Target, an Hpt domain-containing protein from Rhodobacterales: MIDWNRIRELRDEIGAEDFAEVAEMFVSEVDSSIDALRGGPDMGTLAEDLHFLKGSALNLGFAELSNQCQQGETAARGGHPETVDVQSIVAVYDASRQEFLNSALVKGAA

Starting design, an 87-residue minibinder: SLSPADRALIILYNQPDKDDPNVEETVEEAVEIAQEILEELEKNGKKSERAMKALLFVILFILYLSESKEVKEIATKVLKEFLRVRN

Backbone model:
Amino acid sequence: MIDWNRIRELRDEIGAEDFAEVAEMFVSEVDSSIDALRGGPDMGTLAEDLHFLKGSALNLGFAELSNQCQQGETAARGGHPETVDVQSIVAVYDASRQEFLNSALVKGAA
Amino acid sequence: SLSPADRALIILYNQPDKDDPNVEETVEEAVEIAQEILEELEKNGKKSERAMKALLFVILFILYLSESKEVKEIATKVLKEFLRVRN
């Protein structure tokens, strides 16, 4: 579900002393994007919204979320935005978010 | 004309894949935009949430996509200054 090697790489690049703060800020902003999907996706912008979320997921190492976003983006660009399982995407994010924020890499630095 | 934050969000919504031939050009643009956003945040007495979001996301985008140690060092310097300015 999570690419922990990516998260450790990011922590090393940013510095362990700042990583928890950056991680919490990043998750807070991704939360806003996910909340917009919860509230009802805009079928006209869904491909772009999923592309943004895929990039955010890759940056944070949320590998399963990024896979789900890629599948959804492909379907939406193919003319089938109504087939995208937004609730599954939200659920995968919620699970990944919980695992990430409870990890020693984030929680231990707080 | 578009703000640096708007330009960053456009890049993020059109983020290239890691193997895209345009990655290097996009990363160079993102670095310039990140520096512009930071300058804007340093000048404003009240920090724009949109600008702070854009800066955070574009820095992490640079760190993910760039293979250049020098570029990553620039991005992390901008990030650390952002954290100081935010507080």

The site is a helical surface where the target's hydrophobic Leu10, Ile14, Val22, Met25, Phe26 and Phe52 lie among charged residues such as Glu13, Asp18, Glu21 and Glu29. The binder covers it with helices 3 and 4, plus helix 1 and the loop that follows.

Nothing here was made or measured: all structures and binding effects are predictions. Each design edits the best binder so far, called the reference, which is initially the starting design.

## Design 1

Problem: What happens when the binder's Leu63 goes to Gln and Phe82 to Thr?

Solution: Predicted affinity decreases. Gln63, on helix 3, still meets the target's Leu10, but with a polar amide. On helix 4, Thr82 loses the ring's contact with the target's Met25. Both edits remove hydrophobic surface, a plausible cost.

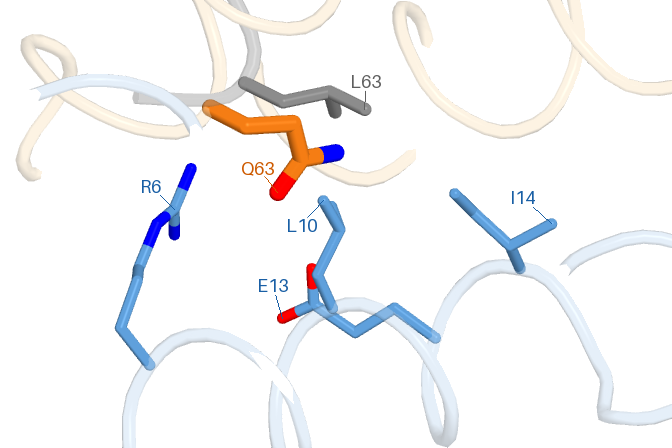
Leu63 to Gln near the target's Leu10 and Ile14, with the old side chain gray, the new one orange and target residues blue. These views use one predicted model apiece and draw its polar contacts as dashes; some don't hold up in repeat predictions, and the text doesn't count them.

## Design 2

Problem: How does helix 3 take Leu60 to Tyr and Tyr64 to Leu?

Solution: Computed binding goes down. Tyr60 keeps the target's Phe26 but trades Leu10 for Val22 and Asn59, perhaps because the ring needs more room. Leu64 retains the target's Arg6, Leu58 and Asn59.

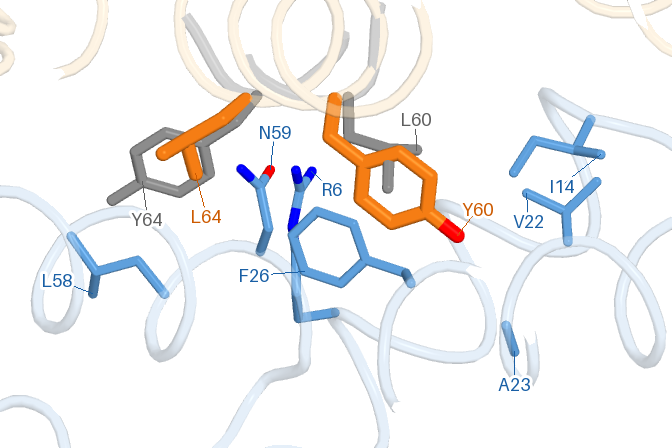
Leu60 to Tyr and Tyr64 to Leu beside the target's Arg6, Phe26 and Asn59.

## Design 3

Problem: What follows from Asp17 to Tyr in the loop and Phe57 to Ile on helix 3?

Solution: The pair lowers predicted affinity. Tyr17 gives up a salt bridge to the target's Lys54, instead hydrogen bonding to His51 and resting against His51, Lys54 and Leu58. Ile57 still touches the target's Phe26, Glu29 and Phe52. The missing charge or aromatic ring could be responsible.

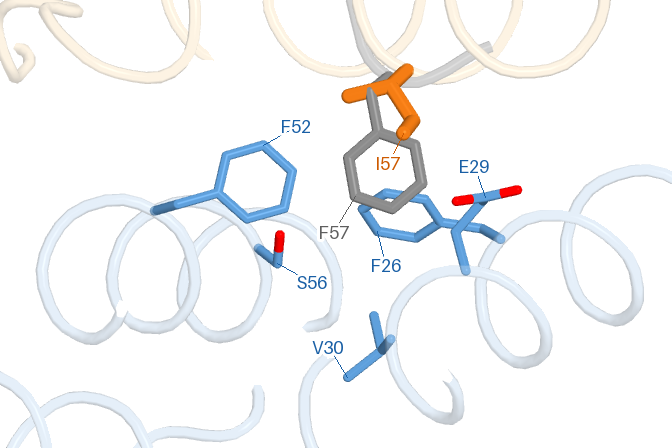
Phe57 to Ile among the target's Phe26, Glu29 and Phe52.

## Design 4

Problem: What do Leu60 to Ala and, on helix 4, Arg86 to Lys do?

Solution: Computed binding drops. Lys86 preserves the salt bridge to the target's Glu21 and the contact with Met25. Ala60 is the likelier cause: it touches the target's Phe26 but no longer reaches Leu10.

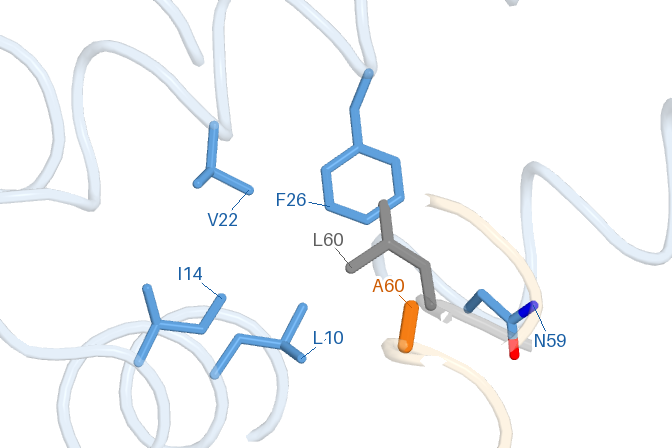
Leu60 to Ala near the target's Leu10 and Phe26.

## Design 5

Problem: How does helix 4 respond to Lys72 to Ile and Leu83 to Asn?

Solution: Predicted affinity decreases sharply. Ile72 still touches the target's Glu13 but cannot form the old salt bridge. Leu83 lay against the target's Asp18, Glu21 and Val22, whereas Asn83 only hydrogen bonds to Asp18, probably poor compensation for both losses.

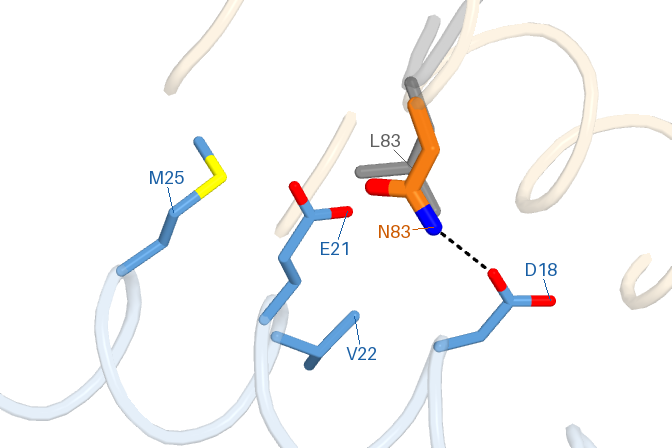
Leu83 to Asn beside the target's Asp18, Glu21 and Val22.

## Design 6

Problem: What comes of Lys53 to Ile on helix 3 and Leu79 to Tyr on helix 4?

Solution: Computed binding falls. Ile53 stays against the target's Glu29, without a complementary charge. Tyr79 keeps the target's Val22 but loses Ile14, and the binder's Leu83 also leaves Val22.

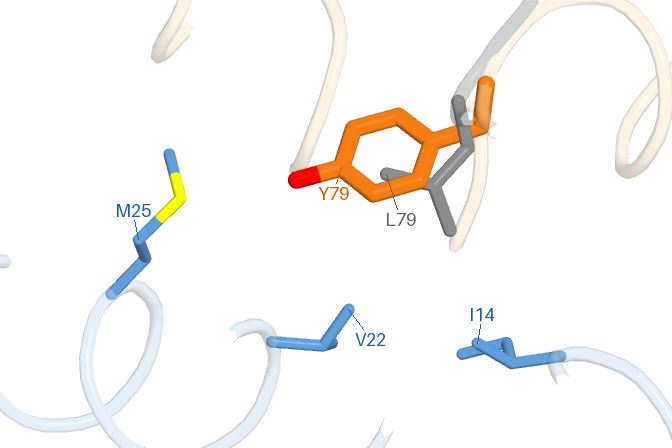
Leu79 to Tyr near the target's Ile14 and Val22.

## Design 7

Problem: And if Leu79 to Tyr comes with Asn14 to Glu on helix 1?

Solution: Predicted affinity falls steeply. Position 14 only grazes the target's His51, before and after. Tyr79 now keeps both Ile14 and Val22 on the target, but the binder's Leu83 again leaves Val22. The ring may crowd this patch, though the contacts do not explain so large a drop.

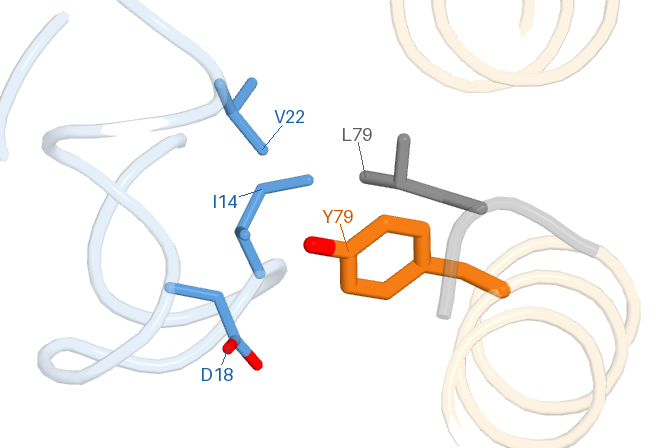
Leu79 to Tyr with the target's Ile14, Asp18 and Val22.

## Design 8

Problem: What is the effect of Lys53 to Arg and Leu83 to Tyr?

Solution: Computed binding goes down substantially. Arg53 loses steady contact with the target's Glu29, and Tyr83 exchanges the target's Asp18, Glu21 and Val22 for Met25. Together with Design 5, this suggests that leucine's size and nonpolar character suit position 83.

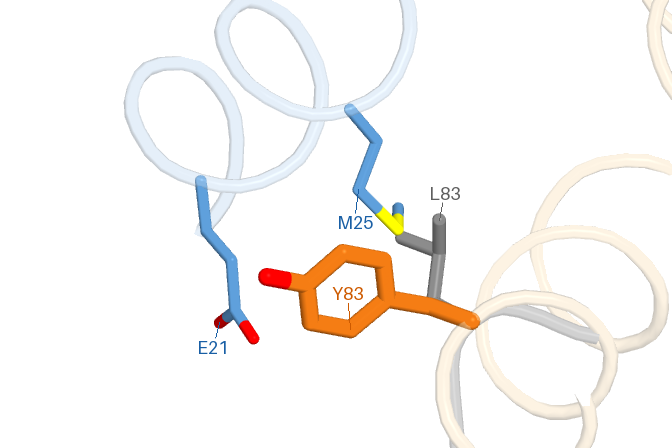
Leu83 to Tyr near the target's Glu21 and Met25, with the old binder laid onto the new pose.

## Design 9

Problem: How does helix 3 fare with Phe57 to Trp and Leu63 to Phe?

Solution: Predicted affinity decreases. Phe63 extends from the target's Leu10 to Glu13 and Ile14. Trp57, however, keeps the target's Glu29 and Phe52 while losing Phe26, so extra bulk may spoil the fit.

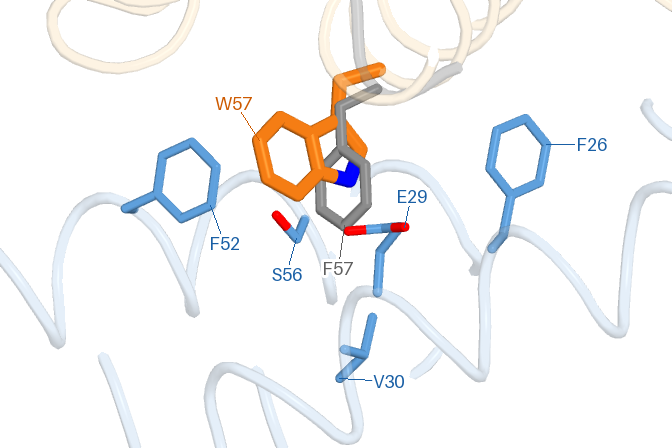
Phe57 to Trp among the target's Phe26, Glu29 and Phe52.

## Design 10

Problem: What about Asn44 to Ser on helix 2 and Thr76 to Ile on helix 4?

Solution: Predicted affinity increases, and both edits enter the reference. Position 44 has no steady target contact either way. Thr76 merely brushed the target's Glu13, while Ile76 packs against both Glu13 and Ile14. Replacing a hydroxyl with hydrocarbon beside this hydrophobic patch is the likely benefit.

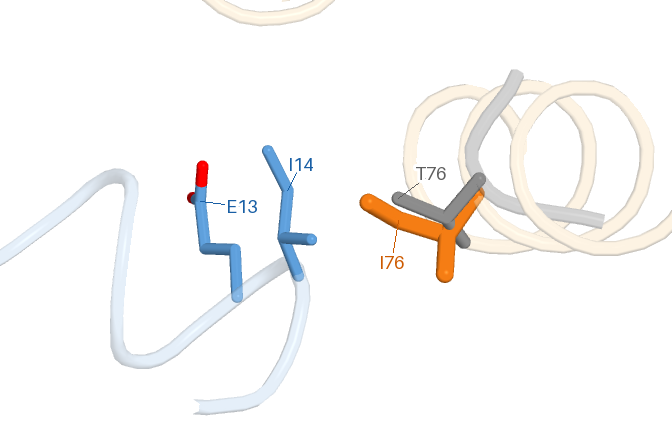
Thr76 to Ile beside the target's Glu13 and Ile14.

## Design 11

Problem: What results from Leu65 to Ala on helix 3 and Arg86 to Ile?

Solution: Computed binding goes up, and both edits carry forward. Neither residue at 65 steadily touches the target. Ile86 forfeits the salt bridge to the target's Glu21 but keeps Met25, which may favor a nonpolar neighbor. Elsewhere, the binder's Leu56 gains the target's Val22, and Lys72 bridges to the target's Glu9.

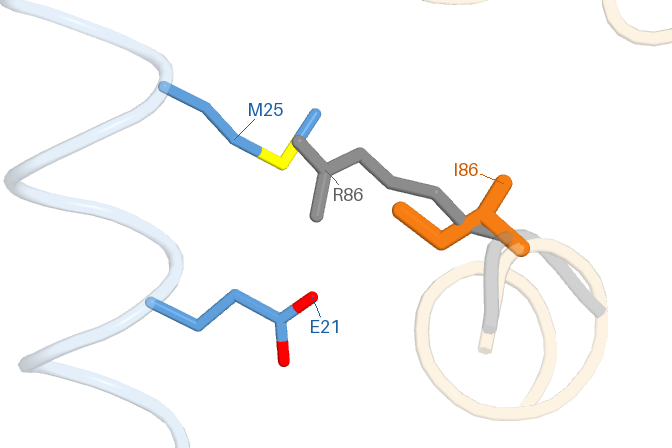
Arg86 to Ile near the target's Glu21 and Met25.

## Design 12

Problem: What do Glu24 to Lys on helix 2 and Glu67 to Asp in a loop do?

Solution: Predicted affinity is essentially unchanged, and the reference stays. Neither position makes steady target contact before or after, which probably explains why even a charge reversal matters little.

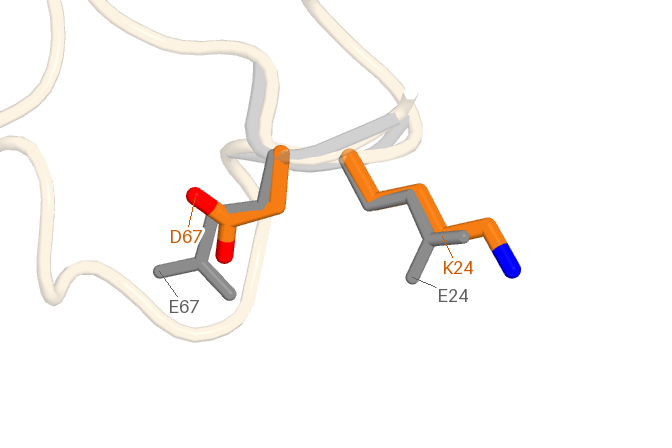
Glu24 to Lys and Glu67 to Asp, with no target residue close enough to draw.

## Design 13

Problem: What if Leu60 goes to Val and Ile86 back to Arg?

Solution: Computed binding declines, although Arg86 restores the salt bridge to the target's Glu21. Val60 keeps the target's Phe26 and gains Asn59 but loses Leu10. Tyr and Ala lost Leu10 too, suggesting that leucine best spans this gap.

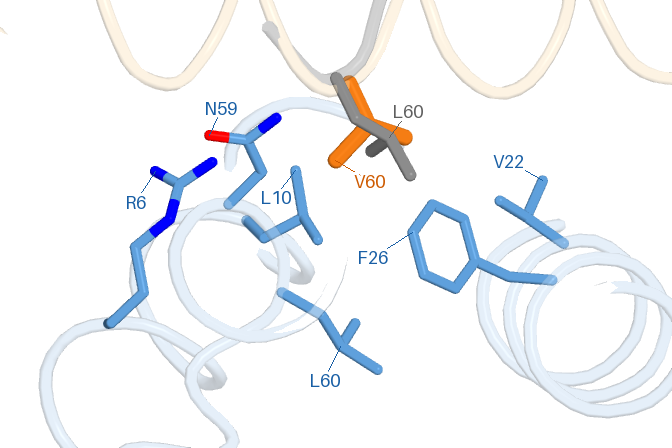
Leu60 to Val near the target's Leu10, Phe26 and Asn59.

## Design 14

Problem: How do Gln15 to Asp in the loop and Lys53 to Leu play out?

Solution: Predicted affinity takes a large fall. Gln15 touched the target's Gly55 and hydrogen bonded to Asn59 and, through backbone, to His51. The shorter Asp15 trades these for packing on His51 and a salt bridge to Lys54. Leu53 keeps the target's Glu29 but loses Phe52. Either edit could contribute.

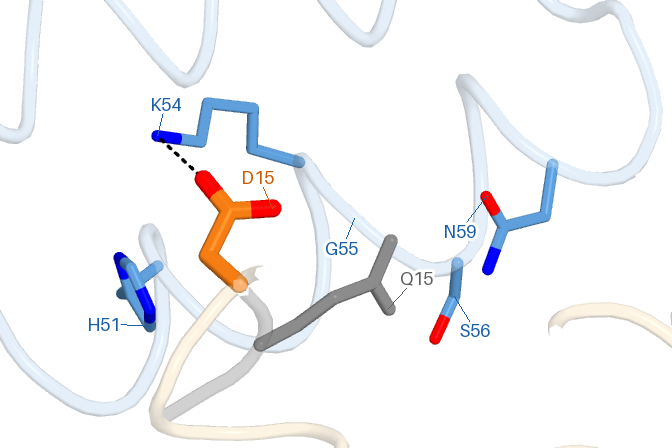
Gln15 to Asp among the target's His51, Lys54, Gly55 and Asn59.

## Design 15

Problem: Where do Lys53 to Arg and Ile76 to Met lead?

Solution: Computed binding goes down. Arg53 forms a salt bridge with the target's Glu29 but loses Phe52, and the binder's Glu49 comes close to the like-charged Glu29. Met76 retains the target's Glu13 and Ile14, though its flexibility may make packing costlier.

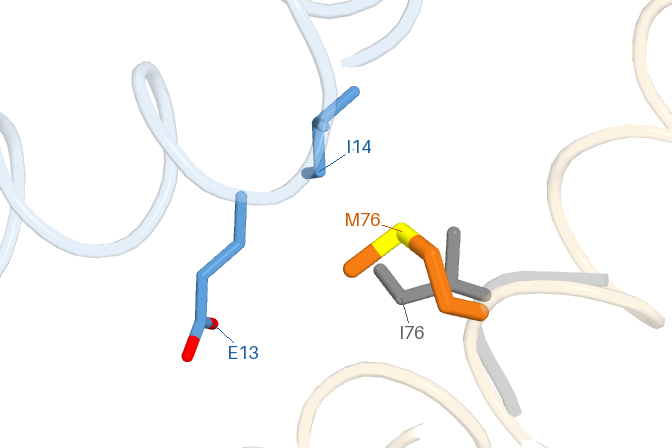
Ile76 to Met beside the target's Glu13 and Ile14.

## Design 16

Problem: What happens with Leu12 to Ile on helix 1 and Tyr64 to Asp?

Solution: Predicted affinity decreases. Ile12 maintains contact with the target's Phe52. Asp64 gains a salt bridge to the target's Arg6 and keeps Asn59 but loses Leu58, so the charge may not repay the lost ring.

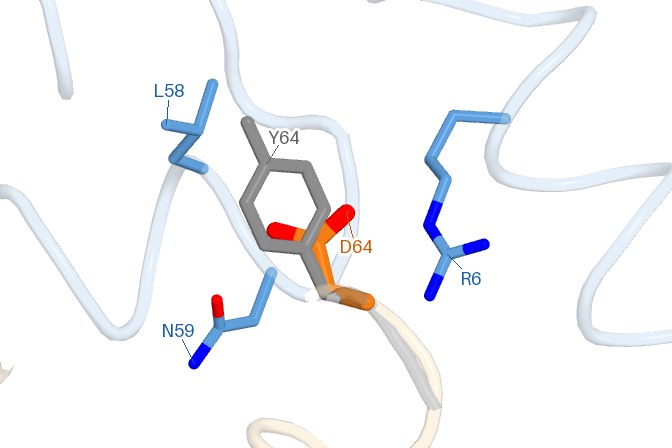
Tyr64 to Asp near the target's Arg6, Leu58 and Asn59.

## What this target wants

The best binder is Design 11, carrying Asn44 to Ser, Leu65 to Ala, Thr76 to Ile and Arg86 to Ile. Its interface is confidently modelled, and its predicted affinity is far above the starting design's.

Final sequence: SLSPADRALIILYNQPDKDDPNVEETVEEAVEIAQEILEELEKSGKKSERAMKALLFVILFILYASESKEVKEIAIKVLKEFLRVIN

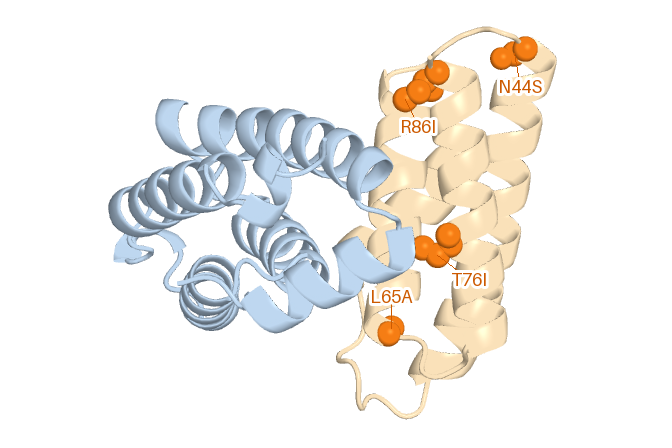
The final complex, with the target pale blue, the binder pale orange and side chains that differ from the start as orange spheres.

Because edits came in pairs, preferences at single positions are inferences. The predictions favor medium-sized aliphatic side chains at binder positions 60, 63, 76, 79 and 83, covering the target's stretch from Leu10 to Phe26. They favor the binder's Phe82 and Ile86 against the target's Met25, Phe57 against the target's Phe26 and Phe52, and Tyr64 beside the target's Arg6 and Leu58.

Around that core, the favored binder keeps Gln15 for hydrogen bonds, Lys53 against the target's Glu29 and Phe52, and Lys72 and Lys80 for salt bridges to acidic target residues. The predictions argue against larger rings at binder positions 57, 60, 79 and 83, against shrinking position 60 or making 83 polar, and against giving up close packing to gain a salt bridge.